The target was a DUF3764 family protein from an Ignavibacteriota bacterium.

Target sequence: MITIVFSHGVKDFTEWKKVYDANAEHRAKAGVNVTGLYQSVDDPNMVTIIGNVPSVEDFNNFNSDPELISEMQKAGVTGIPEVKILNKVE

Starting nanobody, numbered sequentially along the chain: QVQLVESGGGLVQAGGSLRLSCAASRRPTFYGVYAWFRQAPGKEREFVAKISDTDGSTTYGDSVKGRFTISRDKGKNTVYLQMDSLKPEDTAVYYCAAVVFRRKGGTIRILGYWGQGTQVTVSS

All structures and outcomes described here were computed predictions of the binding interface, not measurements.

The first variant combined Phe101Gln, Gly106Tyr and Ile108Leu in CDR3, and left the nanobody a predicted binder of about equal strength. Phe101 had rested on the target's Asn60, Asn63 and Ser64, which the glutamine only grazed. Tyr106 made little contact, while Leu108 kept the backbone hydrogen bond to target Val83 and the packing on Val83 and Ile85. Contacts also shifted elsewhere, and a new salt bridge from binder Lys50 to target Asp65 may have helped offset the loss of the ring. The edits were not kept.

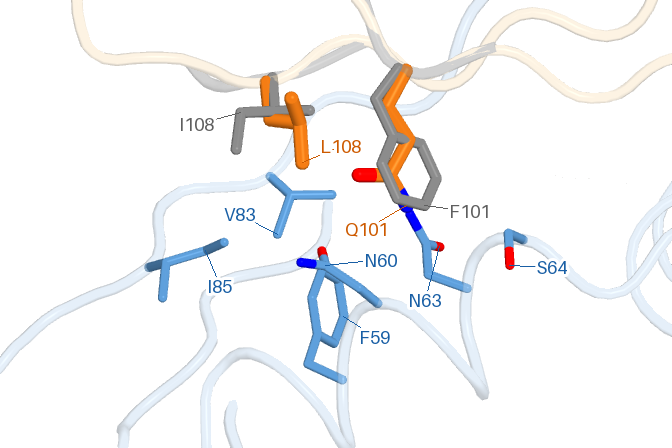
Ile108Leu and Phe101Gln are shown with target Asn60, Asn63, Ser64, Val83 and Ile85, with old side chains in gray, new ones in orange and target residues in blue. Each close-up shows one of several predicted models, with close polar atoms joined by dashes; the description keeps to bonds found in a majority of the models.

With Val99Leu, Gly106Thr and Arg109Tyr, all in CDR3, predicted affinity went down. In the starting design, Val99 sat against the target's Ser64, Asp65, Pro66 and Ile69, and Arg109 formed a salt bridge with target Glu82. The variant could not be placed reliably on the target, so crowding at position 99 and loss of the charge remained only possible explanations. The starting design stayed.

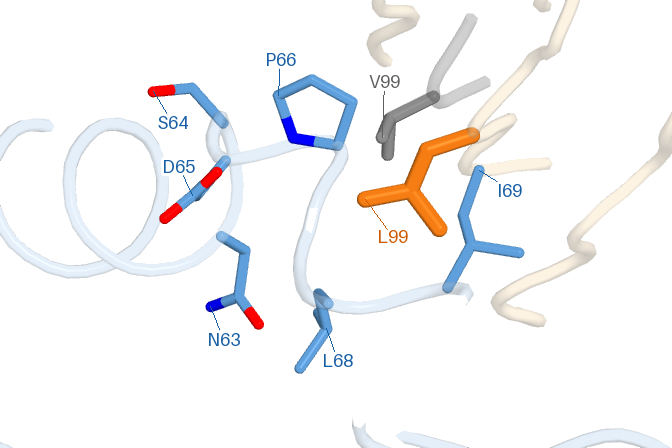
Val99Leu is shown among target Ser64, Asp65, Pro66 and Ile69.

Taken alone, Phe101Val was predicted to bind less tightly than the best design so far, and was dropped. No trustworthy bound arrangement emerged, but a short, branched valine would probably struggle to cover the stretch of target helix at Asn60, Asn63 and Ser64 where the ring had lain.

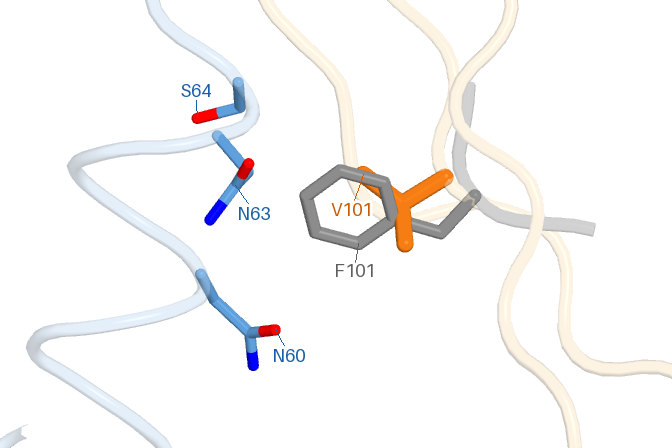
Phe101Val is shown beside target Asn60, Asn63 and Ser64.

Gly112Leu, placed in CDR3 of the starting design, shifted predicted binding strongly for the better. Glycine had hardly reached the target's Ile69, whereas leucine packed against both Ile69 and Ser70. A few contacts elsewhere fell away, but covering this partly hydrophobic helical surface with an aliphatic side chain apparently mattered more. This became the best design so far.

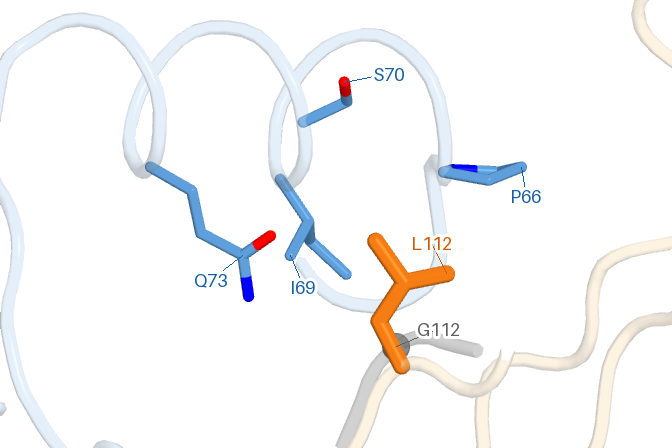
Gly112Leu is shown with target Pro66, Ile69, Ser70 and Gln73.

Against that new design, Ile108Val was computed to bind about equally well. The shorter side chain lost contact with target Ile85, but the main chain still hydrogen-bonded to target Val83. This suggested that pairing with the target's strand counted for more here than the reach of the side chain. Ile108 was retained.

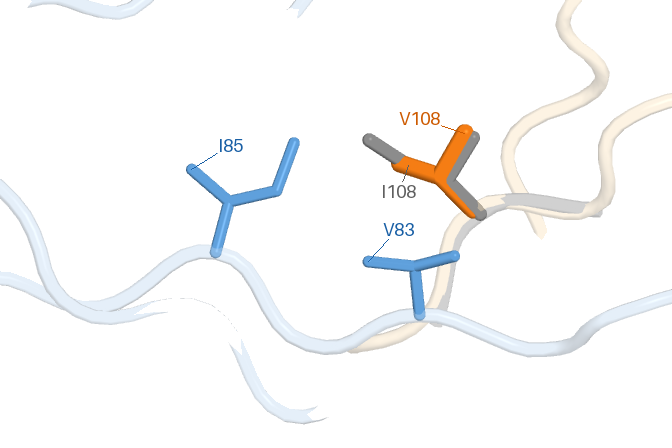
Ile108Val is shown next to target Val83 and Ile85.

Leu112His impaired predicted binding. Histidine still touched the target's Ile69 and made a hydrogen bond to its Gln73, but gave up the packing on Ser70. Another hydrogen bond appeared between binder Thr107 and target Lys84. These polar gains seemed a poor exchange for the nonpolar fit of leucine, which stayed.

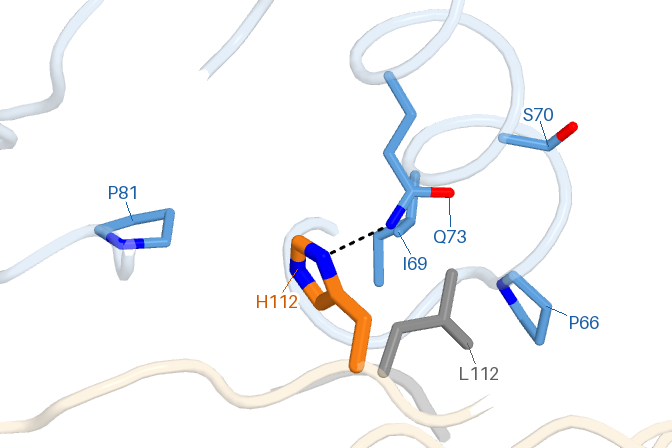
Leu112His is shown with target Ile69, Ser70 and Gln73.

Leu112Tyr left the nanobody a far weaker binder in the prediction, and was discarded. Where leucine had fitted against target Ile69 and Ser70, there was now no dependable model of the complex to inspect. Together with the histidine result, this suggested that the site suited an aliphatic side chain better than a rigid ring with a polar group.

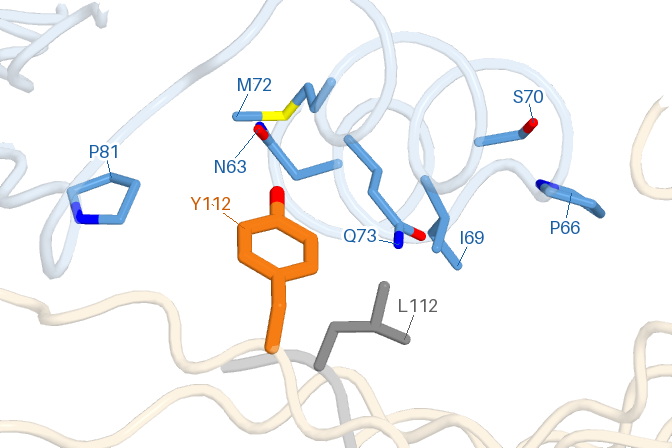
Leu112Tyr is shown among target Pro66, Ile69, Ser70, Met72 and Gln73.

For Ile108Phe, predicted affinity fell sharply. Like isoleucine, phenylalanine touched target Ile85 and kept the backbone bond to Val83, so the local contacts did not explain the drop. Farther off, binder Leu112 lost target Ser70 and binder Tyr31 gained a hydrogen bond to target Asn61, hinting that the bulky ring had shifted how the nanobody sat. The edit was not kept.

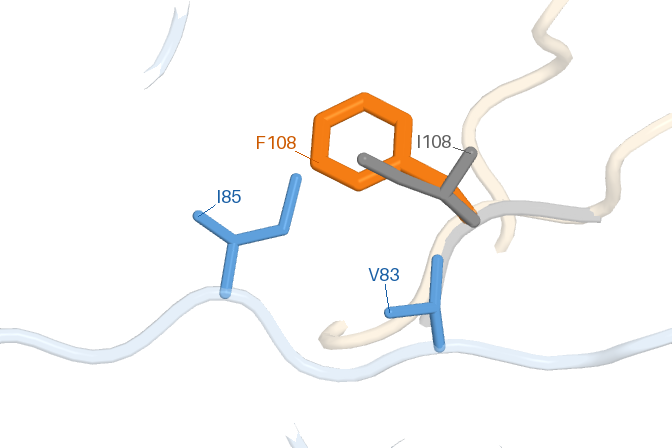
Ile108Phe is shown beside target Val83 and Ile85.

On its own, Thr107Val was expected to bind about as tightly as the best design so far. This CDR3 threonine had lain against the target's Lys84, and valine also reached Glu82 on the same strand. Swapping a hydroxyl for a methyl thus widened the contact without a clear benefit, and the edit was not carried forward.

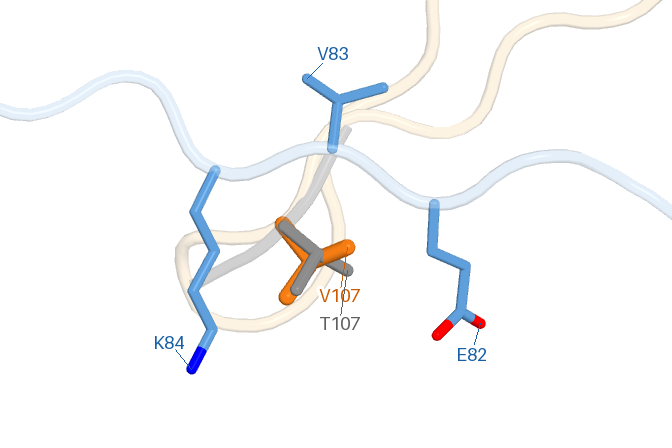
Thr107Val is shown with target Glu82, Val83 and Lys84.

Val33Ala, Ser52Arg and Thr107Ile, introduced together, gave a large favorable shift in modelled binding. In CDR1, position 33 exchanged contact with target Ser64 for Pro66. In CDR2, Arg52 reached target Asn61, where serine had had no lasting partner, and in CDR3 Ile107 added target Glu82 to its contact with Lys84. The binder's Lys50 also gained a salt bridge to target Glu67, while its Phe37 moved from target Pro66 and Glu67 to Ser70. Closer engagement of CDR2 was a plausible reason for the gain, though no single edit could be credited. All three were carried forward.

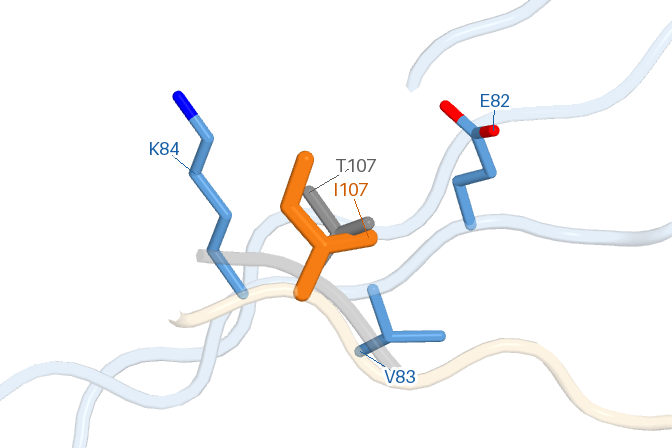
Thr107Ile is shown alongside target Glu82, Val83 and Lys84.

Compared with this new best design so far, Ser57Ala was predicted to bind about equally well. Neither residue at this CDR2 position made persistent contact with the target, so removing the hydroxyl presumably changed little at the interface. Ser57 stayed.

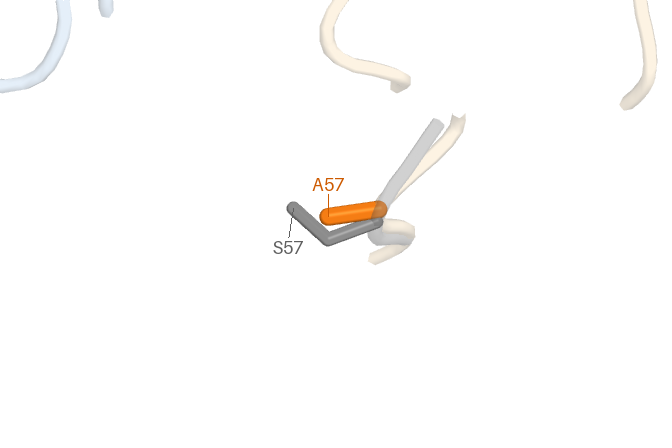
Ser57Ala is shown with no target residue near enough to be drawn.

Lys50Trp, also in CDR2, weakened computed binding. Tryptophan preserved the packing on the target's Asp65 and Pro66, but could not replace lysine's salt bridges to Asp65 and Glu67. With acidic residues on both sides of the proline, this patch appeared to need a positive charge more than a broad neutral surface, and Lys50 was retained.

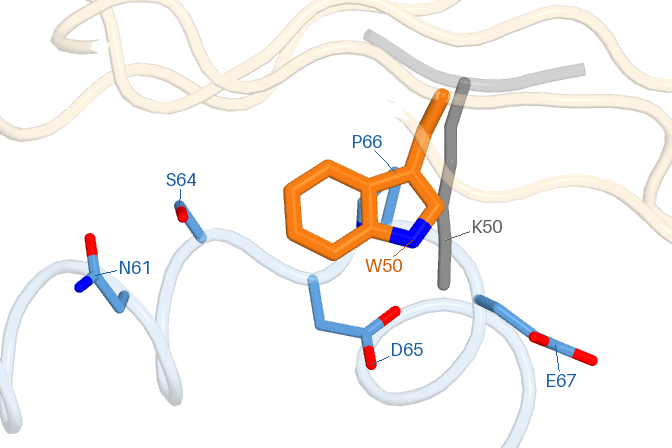
Lys50Trp is shown with target Asp65, Pro66 and Glu67.

Gly32Gln made the nanobody a stronger predicted binder. The CDR1 glycine had made no consistent contact, whereas glutamine lay against target Ser64, and binder Leu112 additionally picked up target Pro66. A long, neutral, polar side chain probably suited this polar part of the helix. The variant became the best design so far.

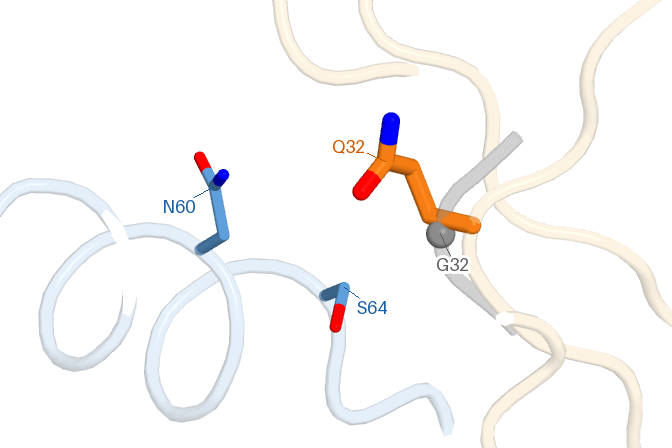
Gly32Gln is shown near target Asn60 and Ser64.

With Phe101Thr, predicted affinity dropped steeply. The ring had by now covered target Phe59, Asn60, Asn63 and Ser64, and threonine held on to none of them. The losses spread, including the hydrogen bond from binder Arg52 to target Asn61 and the packing of binder Ile110 on target Val83. Phe101 seemed to steady the surrounding interface, and it was kept.

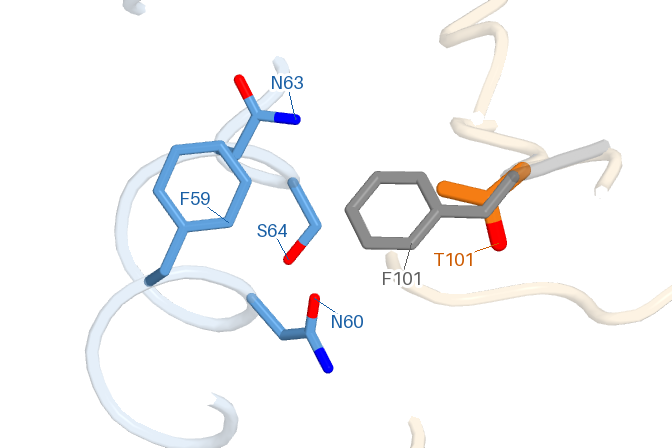
Phe101Thr is shown with target Phe59, Asn60, Asn63 and Ser64.

By itself, Phe101Tyr was expected to bind less tightly than the best design so far. Tyrosine covered the same residues as phenylalanine and added hydrogen bonds to the backbone of target Asn60 and Ser64, so the contacts offered no evident cause. Perhaps those bonds did not repay the cost of taking the hydroxyl out of water. The edit was set aside.

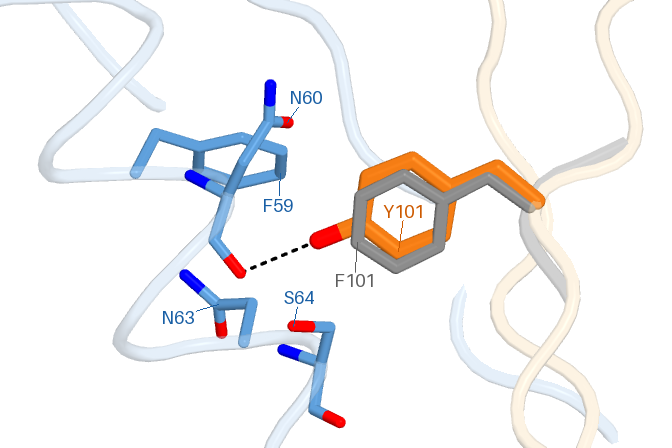
Phe101Tyr is shown beside target Phe59, Asn60, Asn63 and Ser64.

Tyr34Glu, Phe101Leu and Leu111Ile together shifted predicted binding unfavorably. Position 34 in CDR1 only brushed target Pro66 before and after, and position 111 stayed on target Ile80. Leu101, however, kept only target Asn60 from the ring's former footprint. That was the likeliest cause, although the edits were not separated, and none was kept.

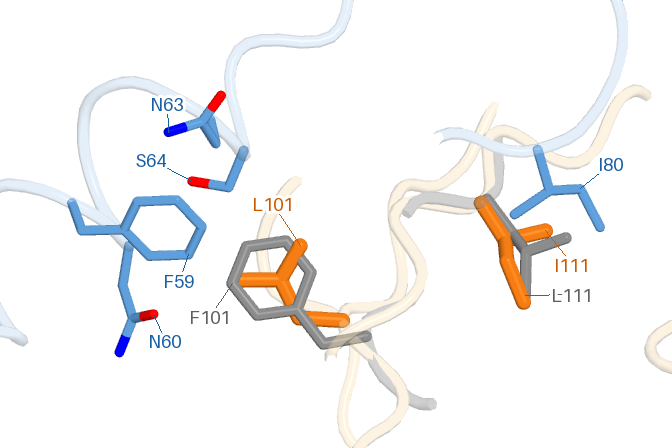
Phe101Leu and Leu111Ile are shown with target Phe59, Asn60, Asn63, Ser64 and Ile80.

Versus the best design so far, a variant with Ile108Gly, Ile110Tyr and Leu111Ile was modelled to bind about as well. Gly108 lost the packing on target Phe59 and Ile85 but kept the backbone bond to Val83, and Ile111 remained on target Ile80. Ile110 had nestled among the target's Phe6, Asn63, Ile69 and Val83, with a backbone bond to Pro81. Tyrosine instead lay on target Phe59, Asn60, Asn63 and Ser64 and hydrogen-bonded to Asn60, while binder Phe101 lost most of that surface. One aromatic ring seemed to have stood in for another. These edits were not adopted.

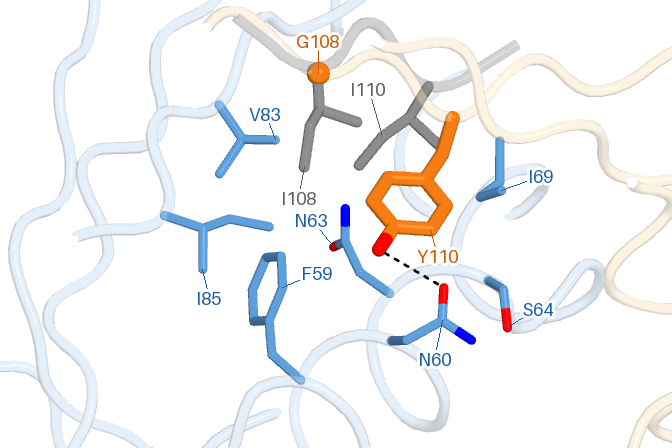
Ile110Tyr and Ile108Gly are shown among target Phe59, Asn60, Asn63, Ile69, Val83 and Ile85.

Arg109Gln did not appreciably move predicted binding. Glutamine kept the packing on target Ile80 and Glu82 and replaced the salt bridge to Glu82 with a hydrogen bond. A neutral polar partner therefore appeared sufficient for this carboxylate, though Arg109 stayed in the design.

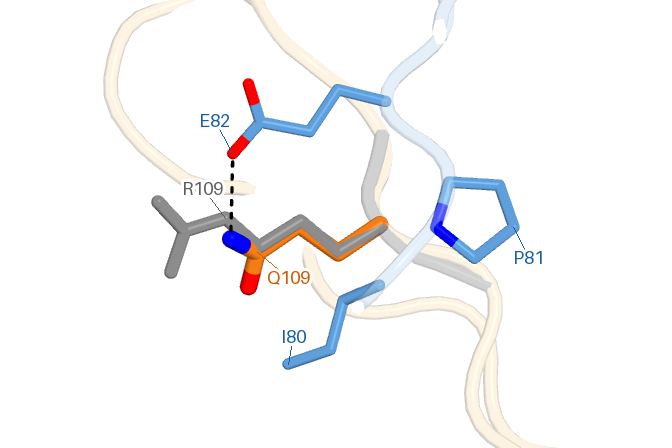
Arg109Gln is shown with target Ile80, Pro81 and Glu82.

Phe101Ser, Ile108Leu and Arg109His left the nanobody a much weaker predicted binder. Ser101 had no stable hold on the target helix, Leu108 kept only its backbone bond to target Val83, and His109 touched target Ile80 and Glu82 without a salt bridge. Binder Ile110 also lost target Phe6 and Asn63 and its backbone bond to Pro81. CDR3 seemed to have loosened broadly, though no one edit could be blamed, and the variant was dropped.

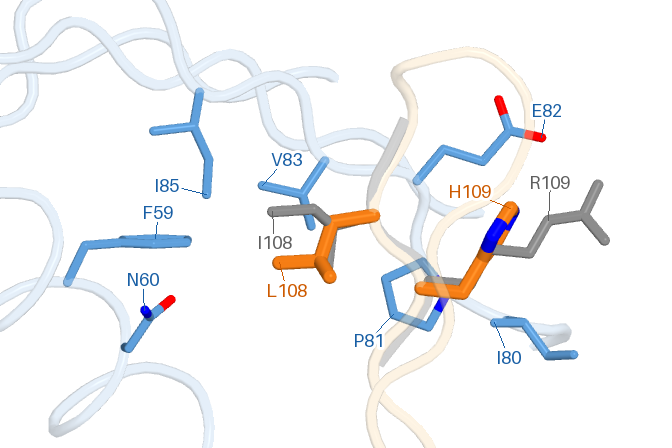
Ile108Leu and Arg109His are shown with target Phe59, Ile80, Glu82, Val83 and Ile85.

The best design overall carried Gly32Gln, Val33Ala, Ser52Arg, Thr107Ile and Gly112Leu. It was predicted to bind far better than the starting nanobody, and its interface was modelled with confidence.

Final sequence: QVQLVESGGGLVQAGGSLRLSCAASRRPTFYQAYAWFRQAPGKEREFVAKIRDTDGSTTYGDSVKGRFTISRDKGKNTVYLQMDSLKPEDTAVYYCAAVVFRRKGGIIRILLYWGQGTQVTVSS

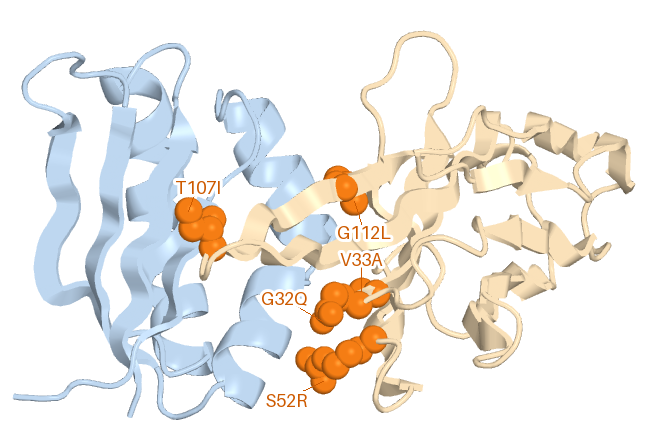
The whole final complex is shown with the target in pale blue, the binder in pale orange and the side chains that differ from the start as orange spheres.

Overall, the predictions favored a binder whose CDR3 paired with the target's strand while covering the neighboring helices. The backbones of binder residues 108 and 110 bonded to target Val83 and Pro81, with Ile110 tucked against target Phe6, Ile69 and Val83. Phenylalanine was preferred at binder position 101, over target Phe59, Asn60, Asn63 and Ser64, and leucine at 112, against target Pro66, Ile69 and Ser70. Isoleucine or valine served at binder position 108, and arginine or glutamine at 109. Beyond CDR3, the predictions favored a positive Lys50 facing target Asp65 and Glu67, and Gln32 against target Ser64. The binder's Ala33, Arg52 and Ile107 were supported only as a group.

The predictions disfavored histidine or tyrosine at binder position 112, phenylalanine at 108, and trading the charge at 50 for aromatic bulk. They also argued against replacing Phe101, whose loss was tolerated only in a combined variant that gained contacts elsewhere. At both 101 and 112, a well-fitted nonpolar side chain fared better in the models than one that added hydrogen bonds.